Editing a nanobody against a bacterial YCII-related protein

A glutamine on one of the target's helices stood out at this site, because four residues of the starting nanobody met it and three hydrogen-bonded to it. The target was a bacterial YCII-related domain-containing protein. All structures and binding changes here came from a prediction model's scoring of the interface, with nothing measured at the bench.

Target sequence: MKRFLATYMGSPNSSKKAEWDKLPEEQRKSLEKAGMEAWQKWGQEHHKAIVDMGAPIGKTKLANKDGISNSHNMITAFTVVEAESHEAAAKMFVNHPHFTIFPGESVEIMECLPMPTQK

Starting nanobody: QVQLQESGGGSVQAGGSLRLSCVASGSVTYIVDADWYRQAPGKQRELVAGIRFFGRKDYGDFVKGRFTISRDNAKNTVYLQMDSLKPEDTAVYYCAASLLLGGLKFGDYWGHGTQVTVSS

The predicted pose of the binder on its target:
Amino acid sequence: MKRFLATYMGSPNSSKKAEWDKLPEEQRKSLEKAGMEAWQKWGQEHHKAIVDMGAPIGKTKLANKDGISNSHNMITAFTVVEAESHEAAAKMFVNHPHFTIFPGESVEIMECLPMPTQK
Amino acid sequence: QVQLQESGGGSVQAGGSLRLSCVASGSVTYIVDADWYRQAPGKQRELVAGIRFFGRKDYGDFVKGRFTISRDNAKNTVYLQMDSLKPEDTAVYYCAASLLLGGLKFGDYWGHGTQVTVSS
């Protein structure tokens, strides 16, 4: 089994987010509840393959040669899964509620490569 | 305004059972993760049971097999079924949870605790 990092991608400037923000509060709450229920069901269906269920991602700090500053990226949350192949890992996220119910854009799935030999 | 409230504590004889409830109230859309902790006089607070968003359940080594954590998403409630109670289980039991609040905001909350007393 190989490990894969899944990143839940989204933009605060997308048209999906803009339409979501226009929803009446009651409709938005109903969609939030439905989205959480669907996401929970997704996780329960895949529980054997989930290594780390992940978390929402907060604000970004950038550390580089010039020190520390504030930054942005498009990652809103993550999950770590196991699968036999990259394709098998990606198939787990077809129709995922992140982009079918919540105003997310996509999920990007990348293999976590083995650490280079330290010895 | 957002609150976790425990109930179901009380006094019971050794070998008895109790069911604790933890209700999330206020502007709460969903319980994400939840845990039960306990603290006896003179002891540190310790994990009793936890339930993760995807359904994984974890128990403190001392309580596995006797206690069962569960949840009811429709009622925004988490339960702790405690069976085969022992005097050593006497403590204040606390609910802790990560909650989704409206507007895609998350927060961590603690309840006020409920006393469980087990007599020999």

Numbering runs sequentially along each chain, with no antibody scheme. That glutamine was target Gln40, held by binder Tyr30 (CDR1), Phe53 and Phe54 (CDR2), and framework Asn73. CDR3 lay over target Glu32, Met36, Pro56 and Phe102. Every edit below is to the binder.

The first variant was G102T, at a CDR3 glycine that only grazed target Glu32. Predicted binding was improved, making this the current lead. Thr102 rested on target Glu25, while binder Thr29 gained a hydrogen bond to target Glu32 and binder Leu104 reached target Trp20. Threonine may have added surface while steadying the loop.

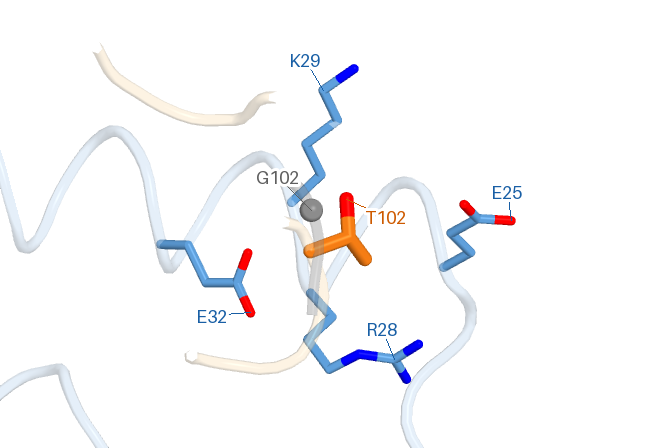
G102T near target Glu25, Arg28, Lys29 and Glu32, with the old side chain gray, the new one orange and the target blue. Each close-up shows one of several predicted models, with close polar atoms joined by dashes; some don't hold up in repeat predictions, and the text doesn't count them.

Next came S98F and L100F in CDR3. Ser98 had no lasting contact, and Leu100 touched target Met36. The pair ranked higher and was carried forward. Phe98 met target Pro56, Phe100 spanned target Glu32, Met36 and Phe102, and binder Thr102 now leaned on target Lys29. Aromatic rings suit proline and methionine surfaces, so either edit could have helped.

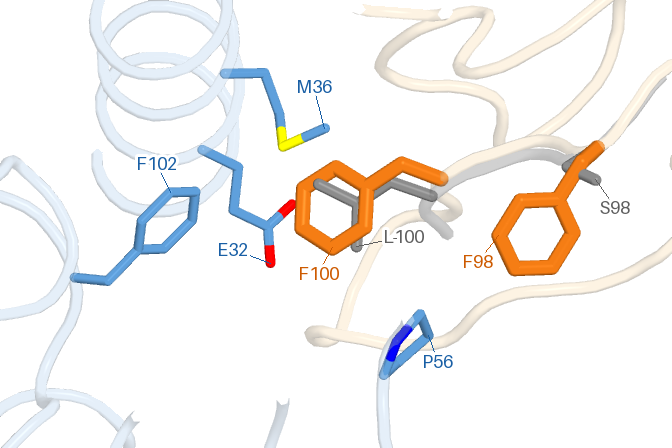
S98F and L100F with target Glu32, Met36, Pro56 and Phe102.

F100L and T102S trimmed that three-way contact and the threonine against target Lys29. Computed binding went down. Ser102 still reached the lysine, but Leu100 kept only target Met36, which makes the lost ring the likelier cause.

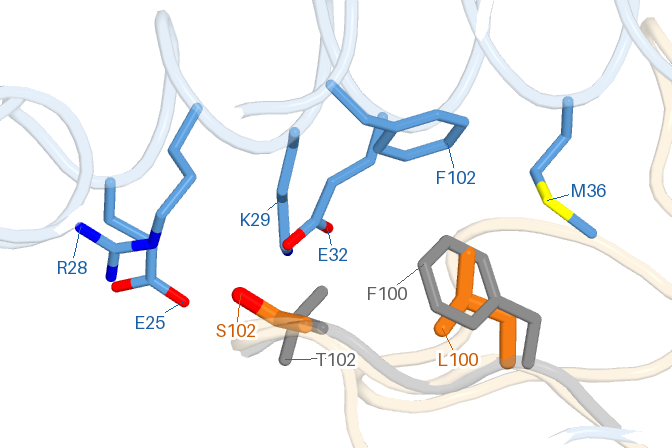
F100L and T102S among target residues including Lys29, Glu32, Met36 and Phe102.

Y30G was paired with R52I. Tyr30 lay along target Met36, Glu37 and Gln40, hydrogen-bonding to the glutamine, whereas Arg52 in CDR2 just brushed target Met53. This variant was far inferior by the score, and the model could not place it reliably. Glycine removed both ring and hydroxyl, though the arginine's loss may have mattered as well.

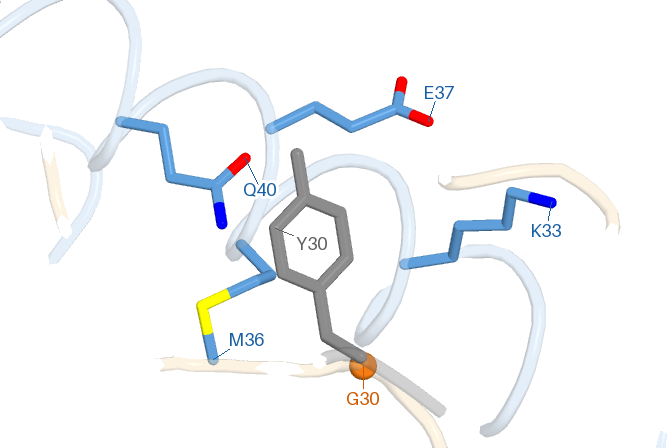
Y30G beside target Lys33, Met36, Glu37 and Gln40.

T102K and F106S changed CDR3 residues resting on target Lys29 and Pro56, respectively. They were predicted to be very damaging, and no trustworthy complex emerged. Lysine facing lysine could repel, and serine would offer the proline little cover, but these effects were not separated.

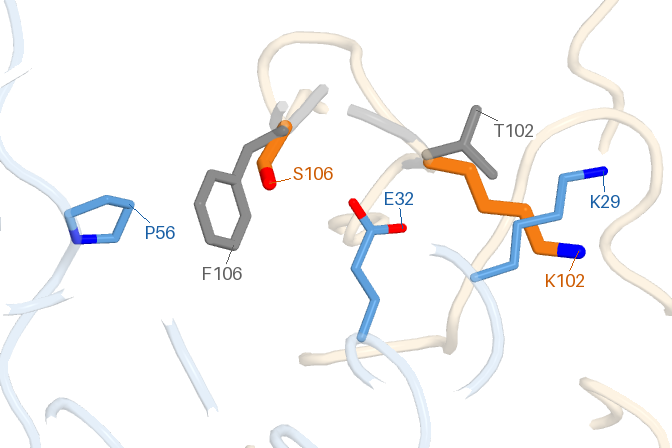
T102K and F106S on the earlier design's pose, with target Lys29, Glu32 and Pro56.

Y30K and F106Y revisited the tyrosine bonded to target Gln40 and the ring on target Pro56. The variant ranked much lower, with an uncertain binding mode. A flexible lysine is probably a poor substitute for a flat ring against a helix, although the hydroxyl added at 106 cannot be cleared of blame.

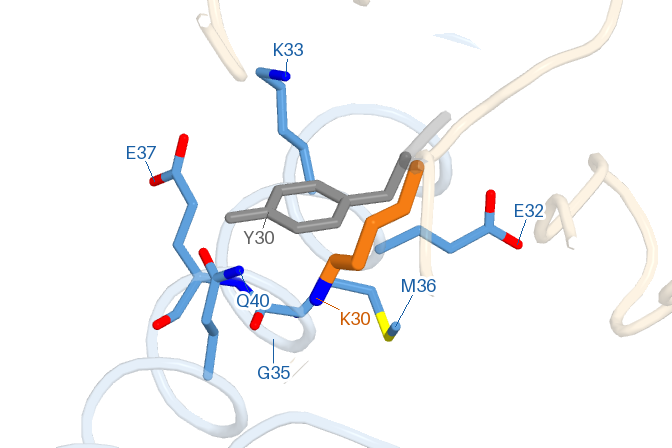
Y30K on the earlier design's pose, near target Met36, Glu37 and Gln40.

Another variant combined F53L with T102P. Binder Phe53 nestled among target Met36, Trp39, Gln40 and Met53, with a backbone hydrogen bond to Gln40, and Thr102 touched target Lys29. Predicted binding was sharply reduced, and the docking became unreliable. Leucine may have underfilled that hydrophobic patch, or proline may have bent CDR3.

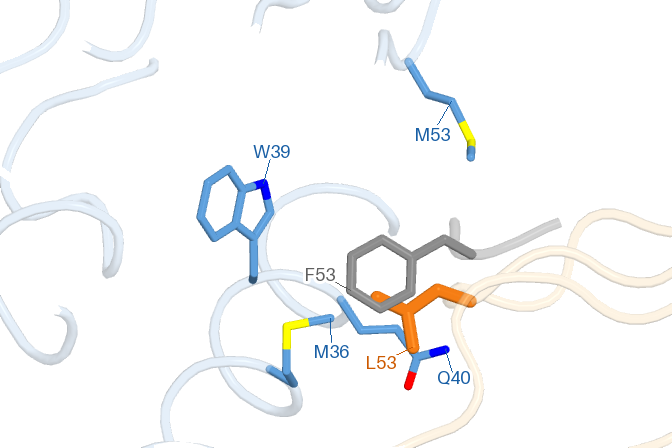
F53L on the earlier design's pose, with target Met36, Trp39, Gln40 and Met53.

R52N alone replaced the arginine that skimmed target Met53. Computed binding fell steeply, leaving no dependable pose. So faint a contact does not explain this. Arg52 may instead have supported the CDR2 loop that presents binder Phe53 and Phe54.

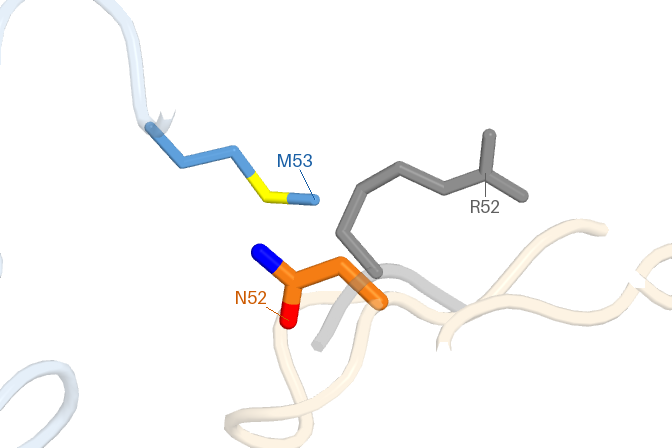
R52N on the earlier design's pose, beside target Met53.

F100D and L104G altered two CDR3 side chains that shared target Glu32 and Phe102. Phe100 also covered target Met36, while Leu104 reached target Lys17, Trp20 and Pro103 and bonded to Glu32 through its backbone. The combination was predicted to be severely damaging and could not be positioned with confidence. It presumably stripped away hydrophobic packing while putting a negative charge near the glutamate.

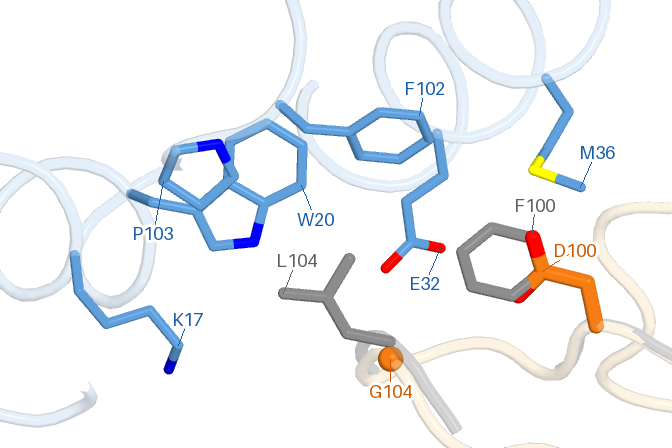
F100D and L104G on the earlier design's pose, with target residues including Trp20, Glu32, Met36 and Phe102.

F98W enlarged the CDR3 ring lying on target Pro56. It was inferior by the score. Trp98 made no consistent target contact, suggesting that the bulkier indole did not fit where phenylalanine had.

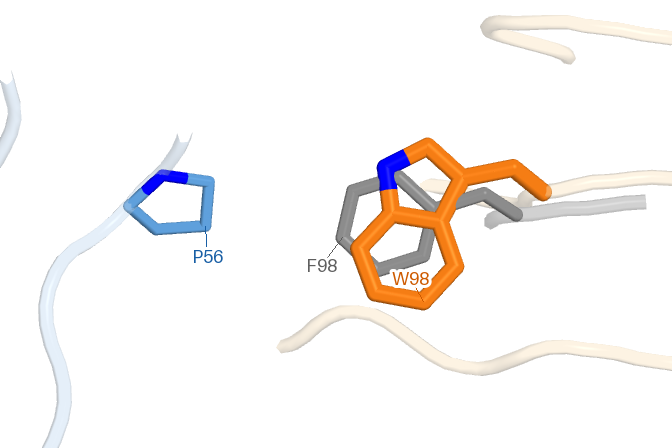
F98W next to target Pro56.

F53W was then combined with F98W, changing the ring among target Met36, Trp39, Gln40 and Met53 along with the one on target Pro56. This ranked far below the current lead. Trp53 lost target Met53 but held its other contacts, Trp98 hardly reached the proline, and binder Thr29 gained a backbone hydrogen bond to target Lys33. Since F98W alone cost less, the oversized ring at 53 probably added to the loss.

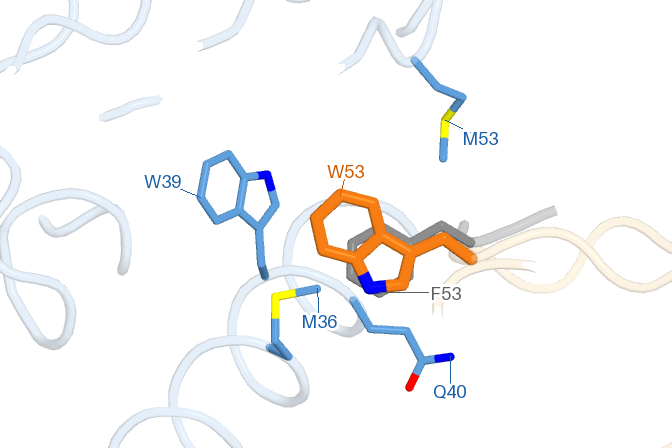
F53W with target Met36, Trp39, Gln40 and Met53.

F53H and L104Y replaced that same CDR2 phenylalanine and the leucine tucked against target Trp20 and Phe102. Predicted binding was greatly reduced, with no convincing placement. Histidine may be too polar for the methionine-lined patch, and tyrosine too large for the leucine's niche.

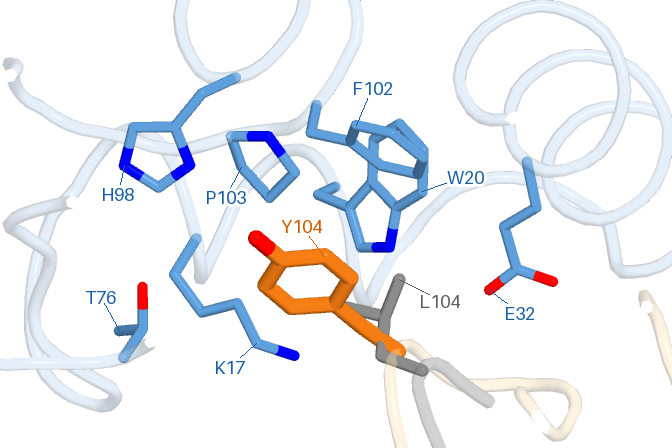
L104Y among target residues including Lys17, Trp20, Glu32, Phe102 and Pro103.

D33N and D108N neutralized two aspartates. Asp33 in CDR1 lightly touched target Met53, and Asp108 in CDR3 had no regular partner on the target. The pair was predicted to be advantageous and became the current lead. Both asparagines remained just as peripheral, so their contacts do not account for the gain. Less negative charge near target Glu32 and Glu37 is one possibility.

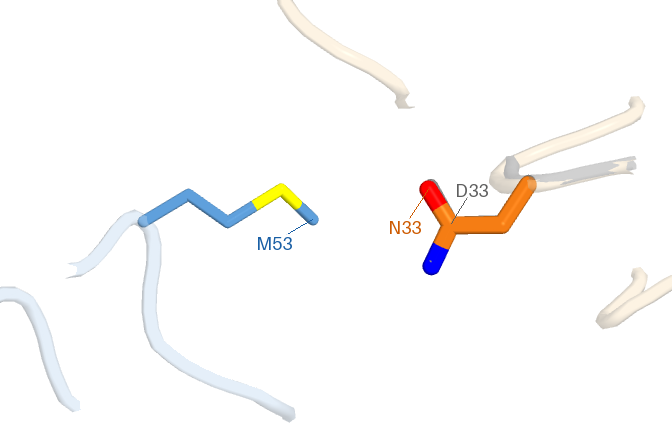
D33N beside target Met53.

R52Y and F100L changed the arginine at the edge of target Met53 and the ring across target Glu32, Met36 and Phe102. The variant ranked lower. Tyr52 made only the same glancing contact, Leu100 again held just target Met36, and binder Asn73 lost its hydrogen bond to target Gln40. The complex survived, unlike with asparagine or isoleucine at 52, perhaps because a large residue there props up CDR2.

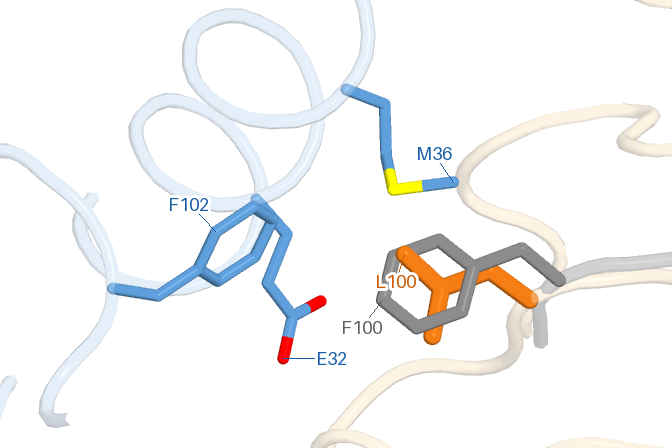
F100L with target Glu32, Met36 and Phe102.

Y30P and F53G removed two rings that flanked target Met36 and Gln40, with Tyr30 by now also touching target Lys33. Computed binding went down heavily, and the model settled on no clear arrangement. Neither proline nor glycine seems able to replace that much aromatic surface.

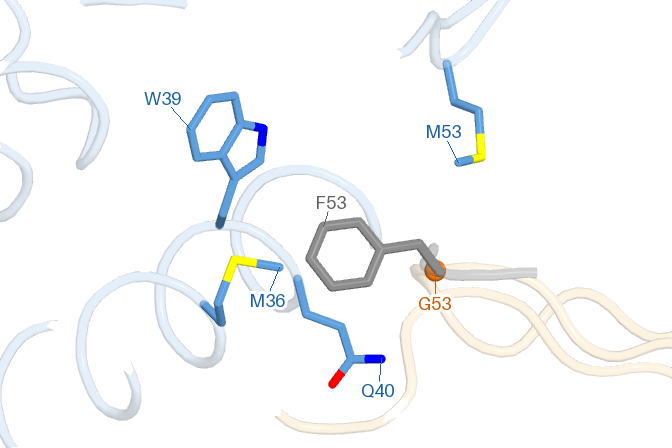
F53G on the earlier design's pose, with target Met36, Trp39, Gln40 and Met53.

F54Y came with L101S. Phe54 sat among target Trp39, Gln40, Trp42, Gly43, Ile50 and Met53, while Leu101 in CDR3 scarcely met target Glu32. Predicted binding was reduced. Tyr54 retained only target Gly43 and Met53, and Ser101 stayed marginal. Binder Thr29 shifted its packing from target Lys33 to Lys29, gaining a backbone hydrogen bond to Lys33. The hydroxyl likely kept the ring from settling into its largely nonpolar pocket, though L101S was not tested separately.

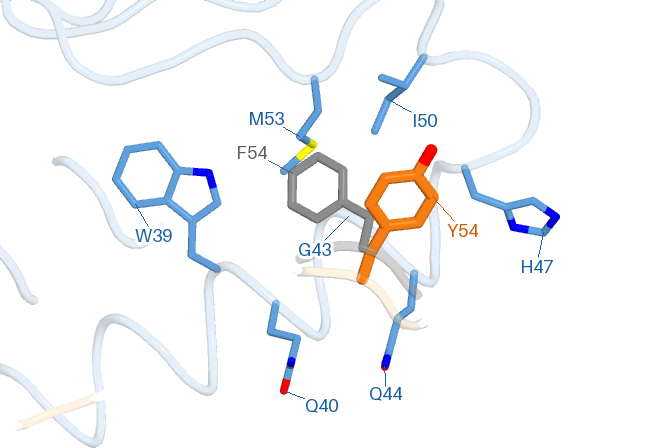
F54Y with target residues including Trp39, Gln40, Gly43, Ile50 and Met53.

The best design overall carried G102T, S98F, L100F, D33N and D108N. It ranked far higher than the start, with a confidently predicted interface.

Final nanobody: QVQLQESGGGSVQAGGSLRLSCVASGSVTYIVNADWYRQAPGKQRELVAGIRFFGRKDYGDFVKGRFTISRDNAKNTVYLQMDSLKPEDTAVYYCAAFLFLTGLKFGNYWGHGTQVTVSS

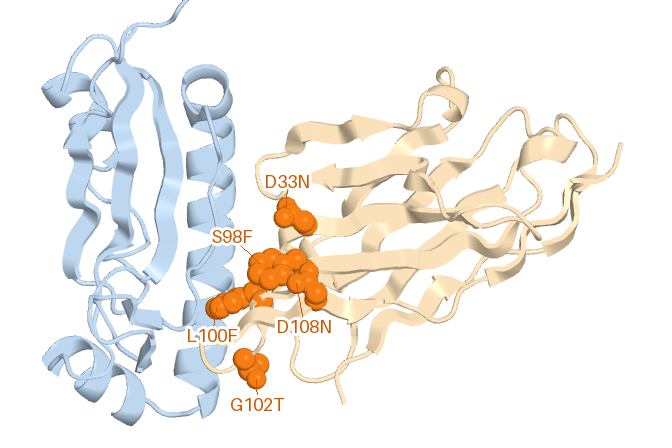
The final complex, with the target pale blue, the binder pale orange and the changed side chains as orange spheres.

For this target, the predictions favor aromatic cover along the helix bearing Met36, Trp39 and Gln40, with tyrosine at binder position 30 and phenylalanine at 53 and 54. They also favor keeping the hydrogen bonds to target Gln40 from binder Tyr30, Asn73 and the Phe53 backbone, and to target Glu32 from the backbone of binder Gly103 and Leu104. In CDR3, the preferred set was phenylalanine at 98 and 106 against target Pro56, phenylalanine at 100, threonine at 102, and leucine at 104 against target Trp20 and Phe102.

Away from the main contacts, the predictions support retaining binder Arg52 and using asparagine at 33 and 108, tested only as a pair. They argue against tryptophan at 98 and probably 53, and against shrinking the contact residues or making them polar or charged, although most of that evidence came from paired edits.